User: The target is a death-on-curing family toxin from a type II toxin-antitoxin system of Cryobacterium.

Target sequence: MTAFLLPEQVLAIHDLQSSQPLRSEGALKGAVTRPQSAWSDQLLYPTTVAQAAVLLTSICQAQAFLDGNKRTAWVACDVFLTLNGLHLTQVSDDDVVALMHGISRGTRDVASVTEWISTHTTTNRSEP

Starting nanobody, numbered sequentially along the chain: EVQLVESGGGLVQAGGSLRLSCVASGITIGGSLMAWYRQPPGNERDWVATILLDIIGYADSVKGRFTVSRDNAKNTLYLQMNSLEPEDTATYYCWDRWRNIWGQGTLVTVSS

This is the structural model for those sequences.
């Protein structure tokens, strides 16, 4: 069963790295709960990777915080994946910047972000 | 020196309990993304549990039986393991995800 983040948990993640205030509680709640969106009792985003992509995209685009929206979105995505037994790997700082700029500008949709995350995540198995 | 050191492993009968400790030195773990992993004999490491602040996740195979916790005053991460099964036999490792530091592991053997 997937462990989802609550709005107050994402706020706590933001507060670990920024002193700037939350500007919109409603925008934060909407962004954080979107991975759990359902139609006819079925999740719209049925895989953990798709849910991570929606979380990343939604927090980044909601602009719920005065500052730190991209970084909060990135860290929340990392925490979400790790809570569910996956982790991001082989990701350079330049890769992150390019991804987050694409999300912020609206040139990357959820499907594109899902594919990106899929190719940069793995289980935490490392033994030969 | 920065270290994570696990302890508390041992031999236990099926249905028994153990509490593992991971003591950190050289770093403070209270604000970091910490996890427990286990490596069954001859297999790869499997995720067990993750904790950041009060945010906690468990693998389905241990949910309801294992509890992760942290004592910030002792700079220690814990894993309480109840209702142990032979399938829980593994070397257990703690991991600081953000610093990418692993402990050396502690062996848990659950006999039937």
């Amino acid at each position: 069963m997937t462990a989802f983040l609550l709005p107050e948990q994402v706020l706590a993640i933001h507060d670990l790295q920024s002193s700037q205030p939350l500007r919109s509680e409603g925008a934060l709640k909407g962004a954080v709960t979107r991975p759990q969106s359902a139609w006819s009792d079925q999740l719209l985003y049925p895989t953990t990777v798709a849910q991570a992509a929606v979380l990343l995209t939604s927090i980044c685009q909601a602009q719920a915080f005065l500052d730190g929206n991209k970084r909060t979105a990135w860290v929340a995505c990392d925490v979400f994946l790790t809570l569910n037994g996956l982790h991001l790997t082989q990701v350079s700082d330049d890769d992150v910047v390019a991804l987050m700029h694409g999300i912020s500008r609206g040139t990357r949709d959820v499907a594109s972000v899902t594919e990106w995350i899929s190719t940069h995540t793995t289980t935490n198995r490392s033994e030969p | 020196e920065v270290q994570l050191v696990e302890s508390g492993g041992g031999l236990v009968q099926a249905g028994g309990s153990l509490r593992l400790s991971c003591v950190a030195s050289g770093i403070t773990i209270g604000g970091s993304l910490m996890a427990w992993y286990r490596q069954p004999p001859g297999n790869e490491r499997d995720w067990v549990a993750t904790i950041l602040l009060d945010i906690i996740g468990y693998a389905d195979s241990v949910k309801g039986r294992f509890t992760v916790s942290r004592d910030n005053a002792k700079n220690t991460l814990y894993l309480q393991m109840n209702s142990l099964e032979p399938e829980d036999t593994a070397t257990y490792y703690c991991w600081d995800r953000w610093r990418n530091i692993w402990g050396q592991g502690t062996l848990v053997t659950v006999s039937s």

All structures and binding effects here are computed, and none has been checked by experiment.

What does L33V do in the first trial?

Model: L33V is predicted to bind more weakly than the starting design. In CDR1, L33 rests against V79 and T82 on a target helix. With valine, the complex has no reliable modeled arrangement, perhaps because the shorter side chain cannot reach that surface.

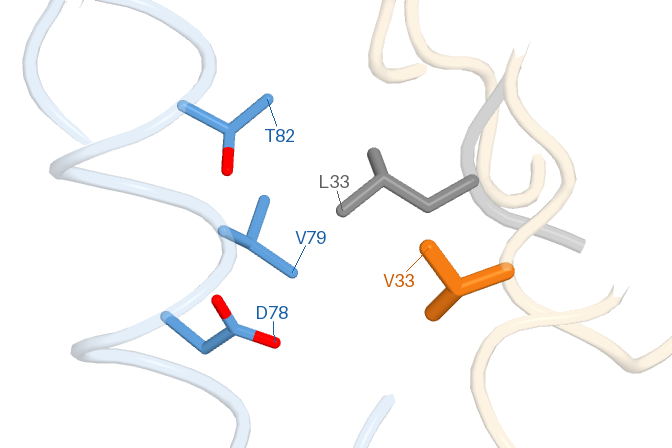
L33V near target D78, V79 and T82, with the old side chain in gray, the new one in orange and target residues in blue. Throughout, dashed lines are the polar contacts of just the one model drawn; the text goes by what most predictions agree on, which may be fewer bonds.

User: What about I55L, in CDR2?

Model: The predicted effect is negative. I55 sits against target L5, Q9, I13 and L83, a mostly hydrophobic patch, while the leucine variant cannot be placed with confidence. The two residues are isomers, so the position of the branch may matter here.

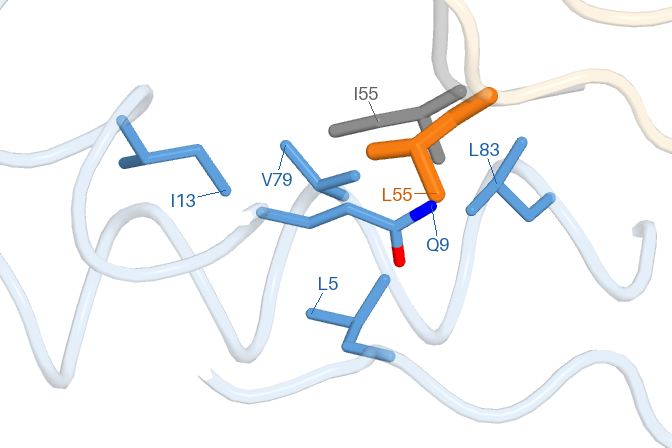
I55L beside target L5, Q9, I13, V79 and L83.

User: How does W98F fare?

Model: Predicted binding is essentially unchanged, and the mutation is not kept. W98, in CDR3, touches target V75 and hydrogen-bonds to target D78. Phenylalanine keeps the V75 contact but has no ring NH to donate. Elsewhere, binder I55 trades target I13 for V79, while binder W47 and T50 each lose an interaction. The hydrogen bond from position 98 appears dispensable.

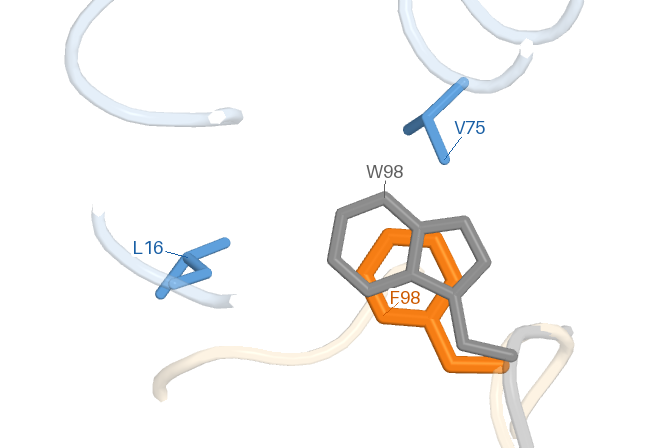
W98F near target L16 and V75, with the old binder overlaid on the new pose.

User: And threonine at 33, L33T?

Model: It is expected to be a weaker binder. Where leucine covers target V79 and T82, threonine only grazes V79. Hydrogen bonds from binder D60 to the target's M1 backbone and from binder W98 to target D78 also disappear. As with valine, a short, beta-branched side chain seems a poor fit.

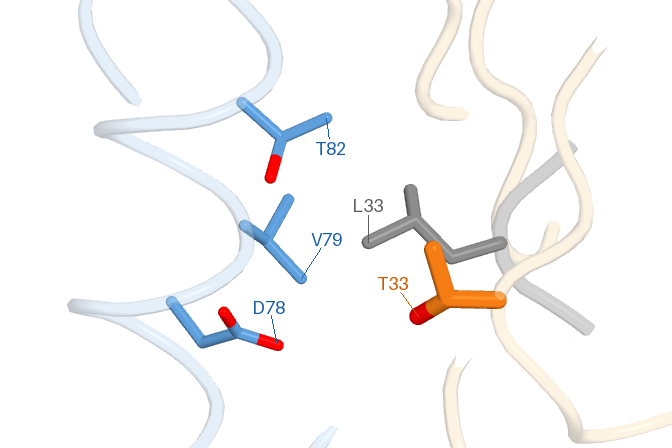
L33T beside target D78, V79 and T82.

User: What happens with R97L?

Model: Predicted binding is sharply reduced. R97, in CDR3, forms a salt bridge with target D78. Leucine has no charge to pair with that carboxylate, and no dependable pose emerges, which suggests the ion pair helps anchor the loop.

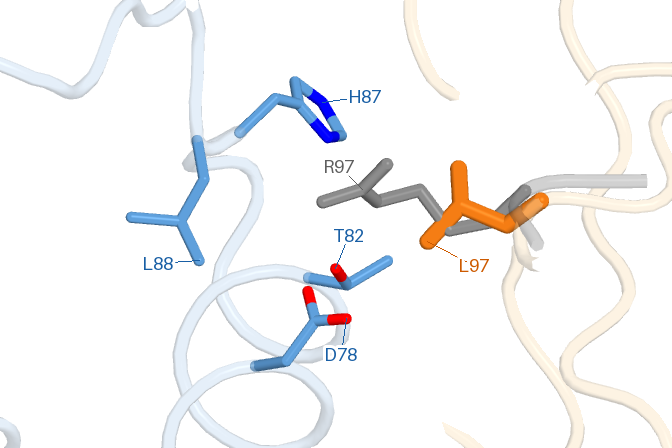
R97L with target D78, T82, H87 and L88.

User: What does G57L do?

Model: This variant is predicted to bind much more weakly. G57, in CDR2, only brushes target L83, and with leucine the binder's placement becomes uncertain. A bulky hydrophobic group may be hard to accommodate there.

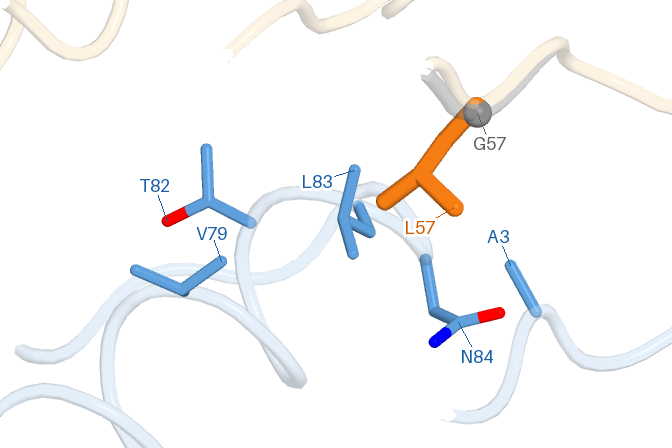
G57L overlaid on the earlier design's pose, near target A3, V79, T82, L83 and N84.

User: How about L52T?

Model: The predicted effect is strongly negative. L52, also in CDR2, makes a hydrophobic contact with target V79, whereas the threonine variant finds no convincing pose. A shorter, more polar residue probably covers that valine poorly.

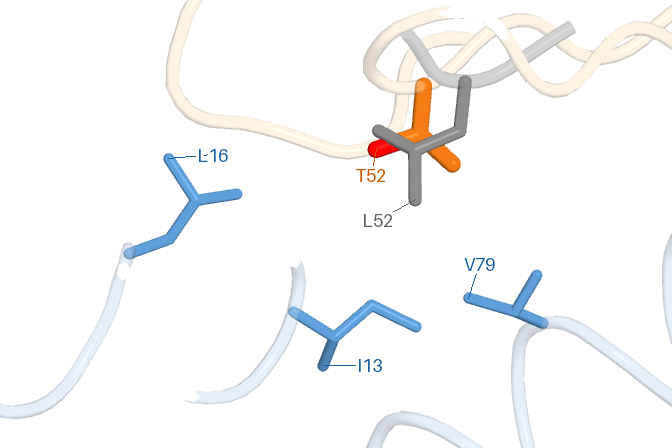
L52T beside target I13, L16 and V79.

User: What comes of W95S?

Model: Predicted binding stays about the same, so the starting design remains the current lead. W95, in CDR3, lies against H87 and N124 in the target's loops, and serine makes no lasting contact. Binder W47 picks up H87, which may compensate, although it loses target N84, and binder L33 and T50 each lose an interaction with target T82.

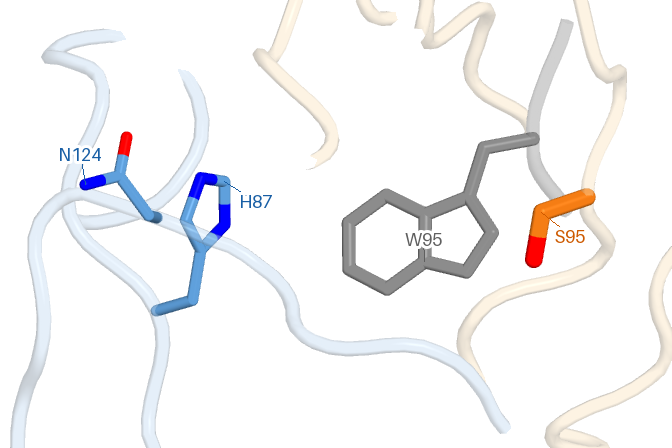
W95S near target H87 and N124.

User: What is the result for L53M?

Model: L53M is predicted to bind much more tightly and becomes the current lead. Both leucine and methionine at this CDR2 position touch A12 and L16 on a target helix, so the contacts alone don't explain the gain. The flexible, unbranched methionine may settle more closely onto that nonpolar surface.

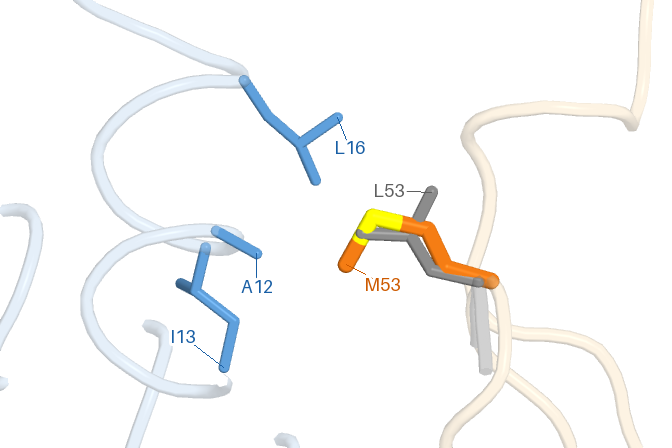
L53M beside target A12, I13 and L16.

User: What does L52T do with M53 in place?

Model: It is again expected to be a far weaker binder. In the current lead, L52 reaches target I13 as well as V79, and threonine once more leaves the pose unresolved. The same result in two backgrounds suggests a need for hydrophobic reach here.

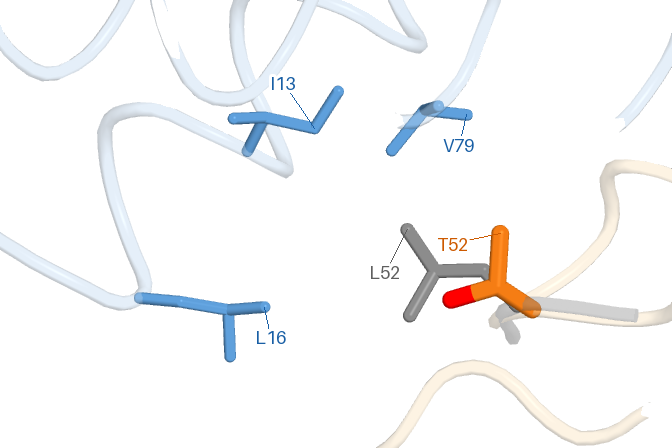
L52T on the M53 design, with target I13, L16 and V79.

User: And W95F?

Model: Predicted binding drops steeply. W95 touches target H87 in the current lead, but phenylalanine has no persistent partner, and binder W98 loses a contact with target V79. Serine also gives up H87, at no evident cost in the starting design, so that loss alone doesn't explain the result. The different background may matter.

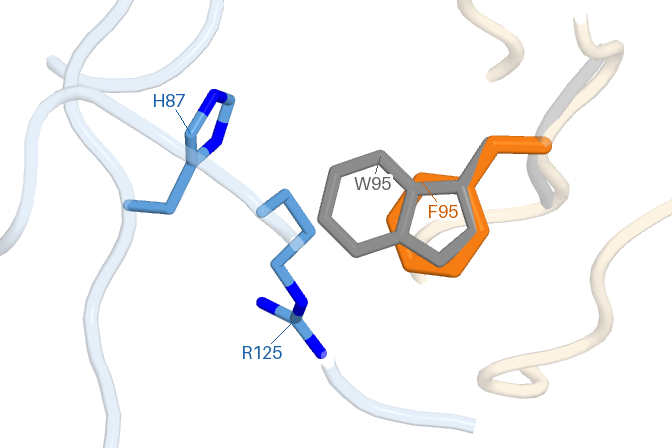
W95F near target H87 and R125.

User: How does G57N turn out?

Model: Predicted binding is improved, and G57N joins L53M in the current lead. Glycine hardly meets target L83, whereas asparagine contacts target A3 and L83 and hydrogen-bonds to the L83 backbone. Binder Y37 loses its contact with target R125. A compact amide plausibly suits this spot, where leucine offers no side-chain hydrogen bond.

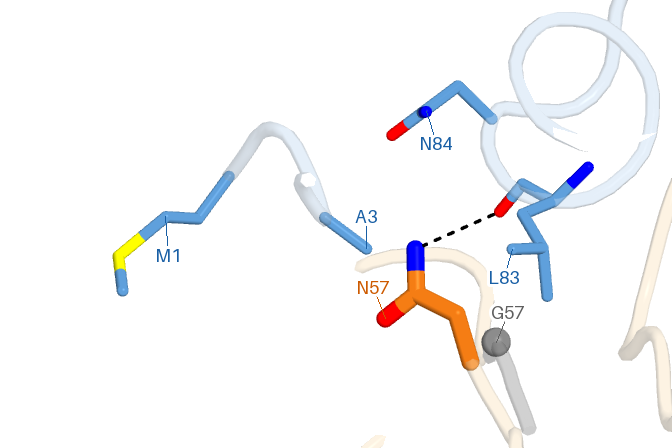
G57N with target M1, A3, L83 and N84.

User: What about N57R?

Model: The predicted effect is strongly negative. Asparagine's fit against target A3 and L83, with its backbone hydrogen bond, gives way to a complex that cannot be modeled reliably. Arginine and leucine differ in chemistry but are both bulky, so limited room is a reasonable inference.

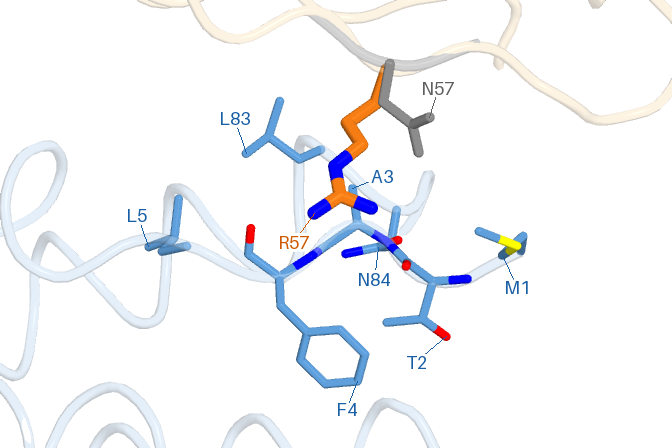
N57R overlaid on the earlier design's pose, near target M1, A3, L5, L83 and N84.

User: What does L33M do?

Model: It is predicted to bind much more weakly. Methionine keeps leucine's contacts with target V79 and T82 and adds target D78, while binder W98 loses V79. The extra reach may disturb the neighboring packing. With both shorter and longer replacements predicted to hurt, leucine's particular shape seems to matter.

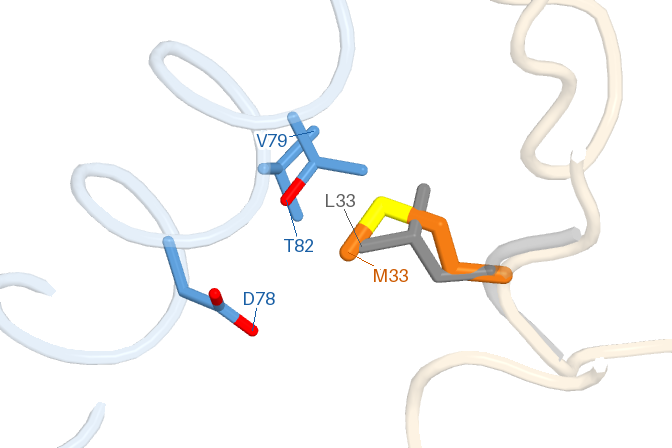
L33M beside target D78, V79 and T82.

User: And I55M?

Model: This one is expected to be a stronger binder, and the current lead now carries L53M, G57N and I55M. Isoleucine touches target L5, Q9 and L83, while methionine retains only Q9 and L83, so added contact is not the explanation. An unbranched chain may fit more comfortably than either isoleucine or leucine, though leucine was tried in a different background.

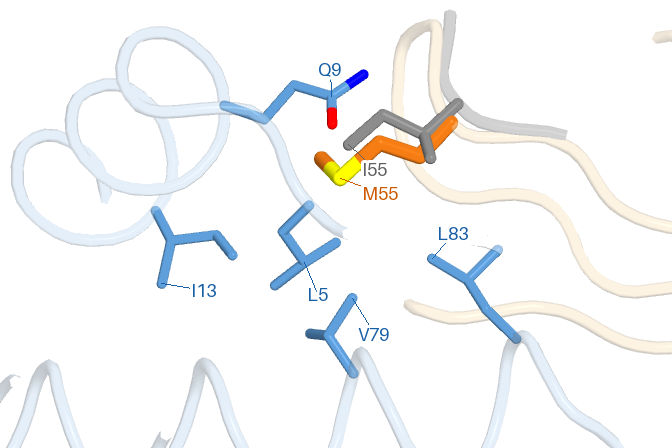
I55M with target L5, Q9, I13, V79 and L83.

User: How does R97L fare in this background?

Model: Predicted binding is again greatly reduced. Besides its salt bridge to target D78, R97 now lies against target T82 and hydrogen-bonds to the target's L88 backbone. Leucine can make neither polar interaction, and the variant has no trustworthy pose.

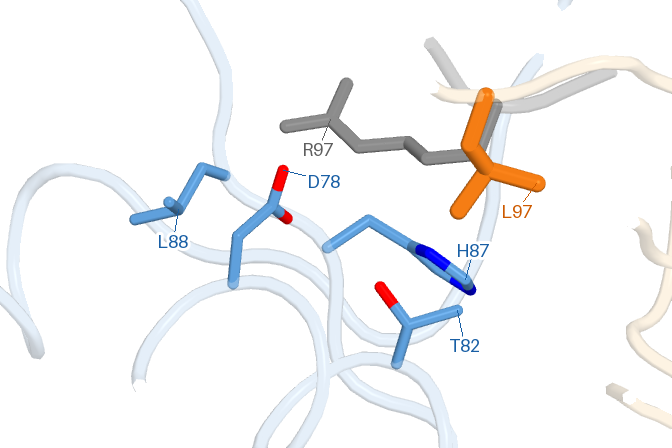
R97L near target D78, T82, H87 and L88.

User: What happens with M55E?

Model: M55E is expected to be a much weaker binder. M55 rests on target Q9 and L83, but with glutamate no clear binding arrangement appears. Its length is similar, so the likely problem is burying a negative charge against a largely nonpolar patch.

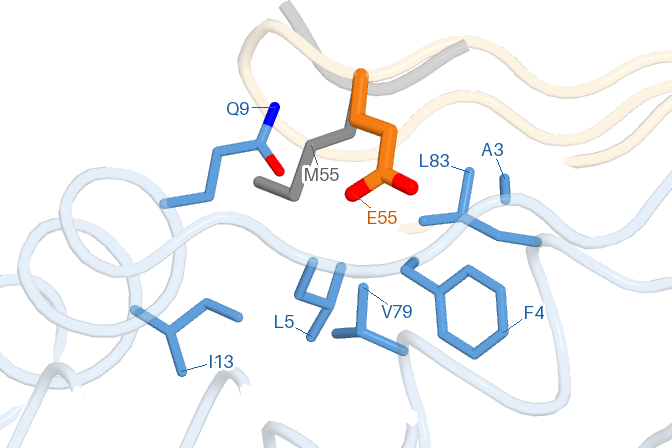
M55E overlaid on the earlier design's pose, near target L5, Q9, I13, V79 and L83.

User: What about S32A, in CDR1?

Model: Predicted binding is about unchanged, and the current lead keeps serine. Neither residue makes a consistent contact with the target, so removing the hydroxyl presumably matters little.

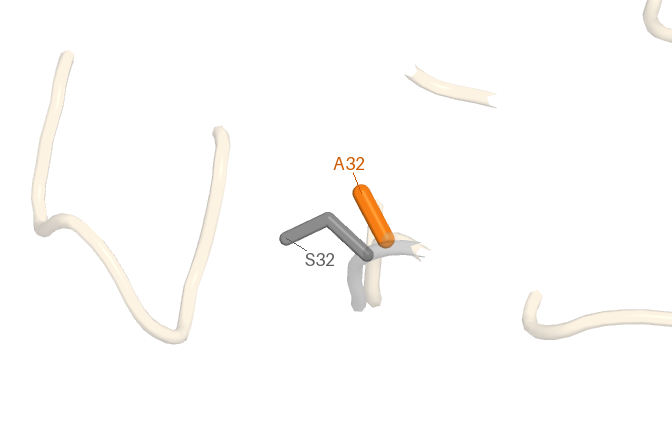
S32A, with no target residue close enough to be drawn.

User: What does the reversal N57G do?

Model: The predicted effect is roughly neutral, so N57 stays. Glycine gives up the hydrogen bond to the target's L83 backbone and only skims target A3 and L83. Meanwhile, the framework gains contacts with the target's tail: binder E44 meets S126, and binder R45 touches P128 and forms a backbone-to-backbone hydrogen bond with R125. These may offset the loss, but asparagine's earlier advantage evidently does not hold in every background.

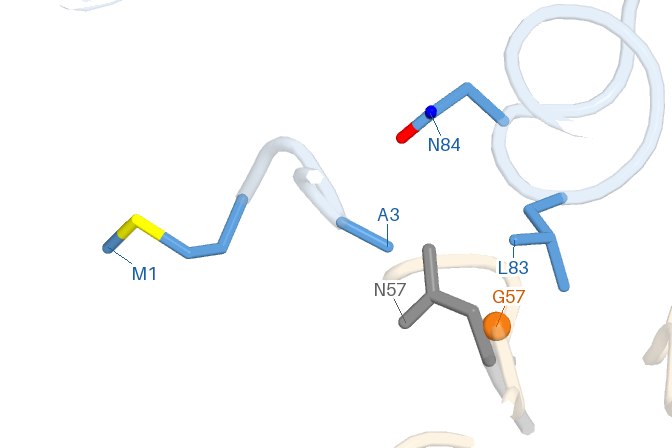
N57G with target M1, A3, L83 and N84.

User: Which design is best overall?

Model: The one carrying L53M, I55M and G57N, all in CDR2. It is predicted to bind much more tightly than the starting design, and its interface is modeled with confidence.

Final sequence: EVQLVESGGGLVQAGGSLRLSCVASGITIGGSLMAWYRQPPGNERDWVATILMDMINYADSVKGRFTVSRDNAKNTLYLQMNSLEPEDTATYYCWDRWRNIWGQGTLVTVSS

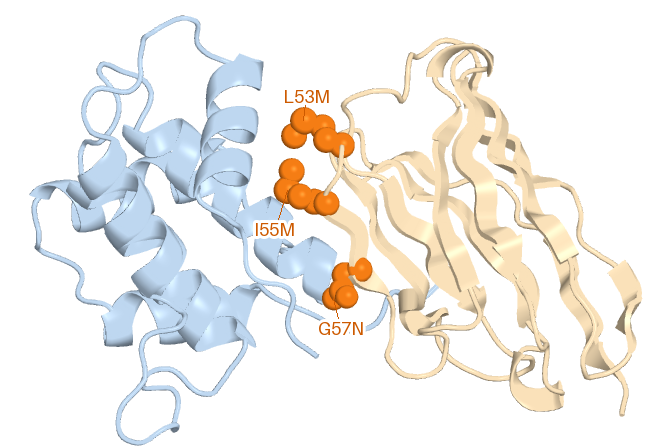
The final complex, with the target in pale blue, the binder in pale orange and the side chains that differ from the start as orange spheres.

User: What does this target want from a binder?

Model: The predictions favor well-fitted hydrophobic side chains on its helices, supported by a few polar interactions. Binder L33 and L52 cover target V79, with L33 also reaching T82. Methionine is favored at binder 53, against target A12, and at 55, against target Q9 and L83. Binder R97 supplies the positive charge for target D78 and a hydrogen bond to the L88 backbone.

Position 57 favors something small, either glycine or an asparagine that bonds to the target's L83 backbone. At 98, either tryptophan or phenylalanine can cover target V75, with the swap tried only in the starting design. Binder W47, T50 and D60 also contact the target, but no trial tests them.

The predictions argue against valine, threonine or methionine at 33, threonine at 52, leucine or glutamate at 55, bulky residues at 57, and leucine at 97. Position 95, beside target H87, is less clear: serine is neutral in one background and phenylalanine is costly in another, so tryptophan is the cautious choice.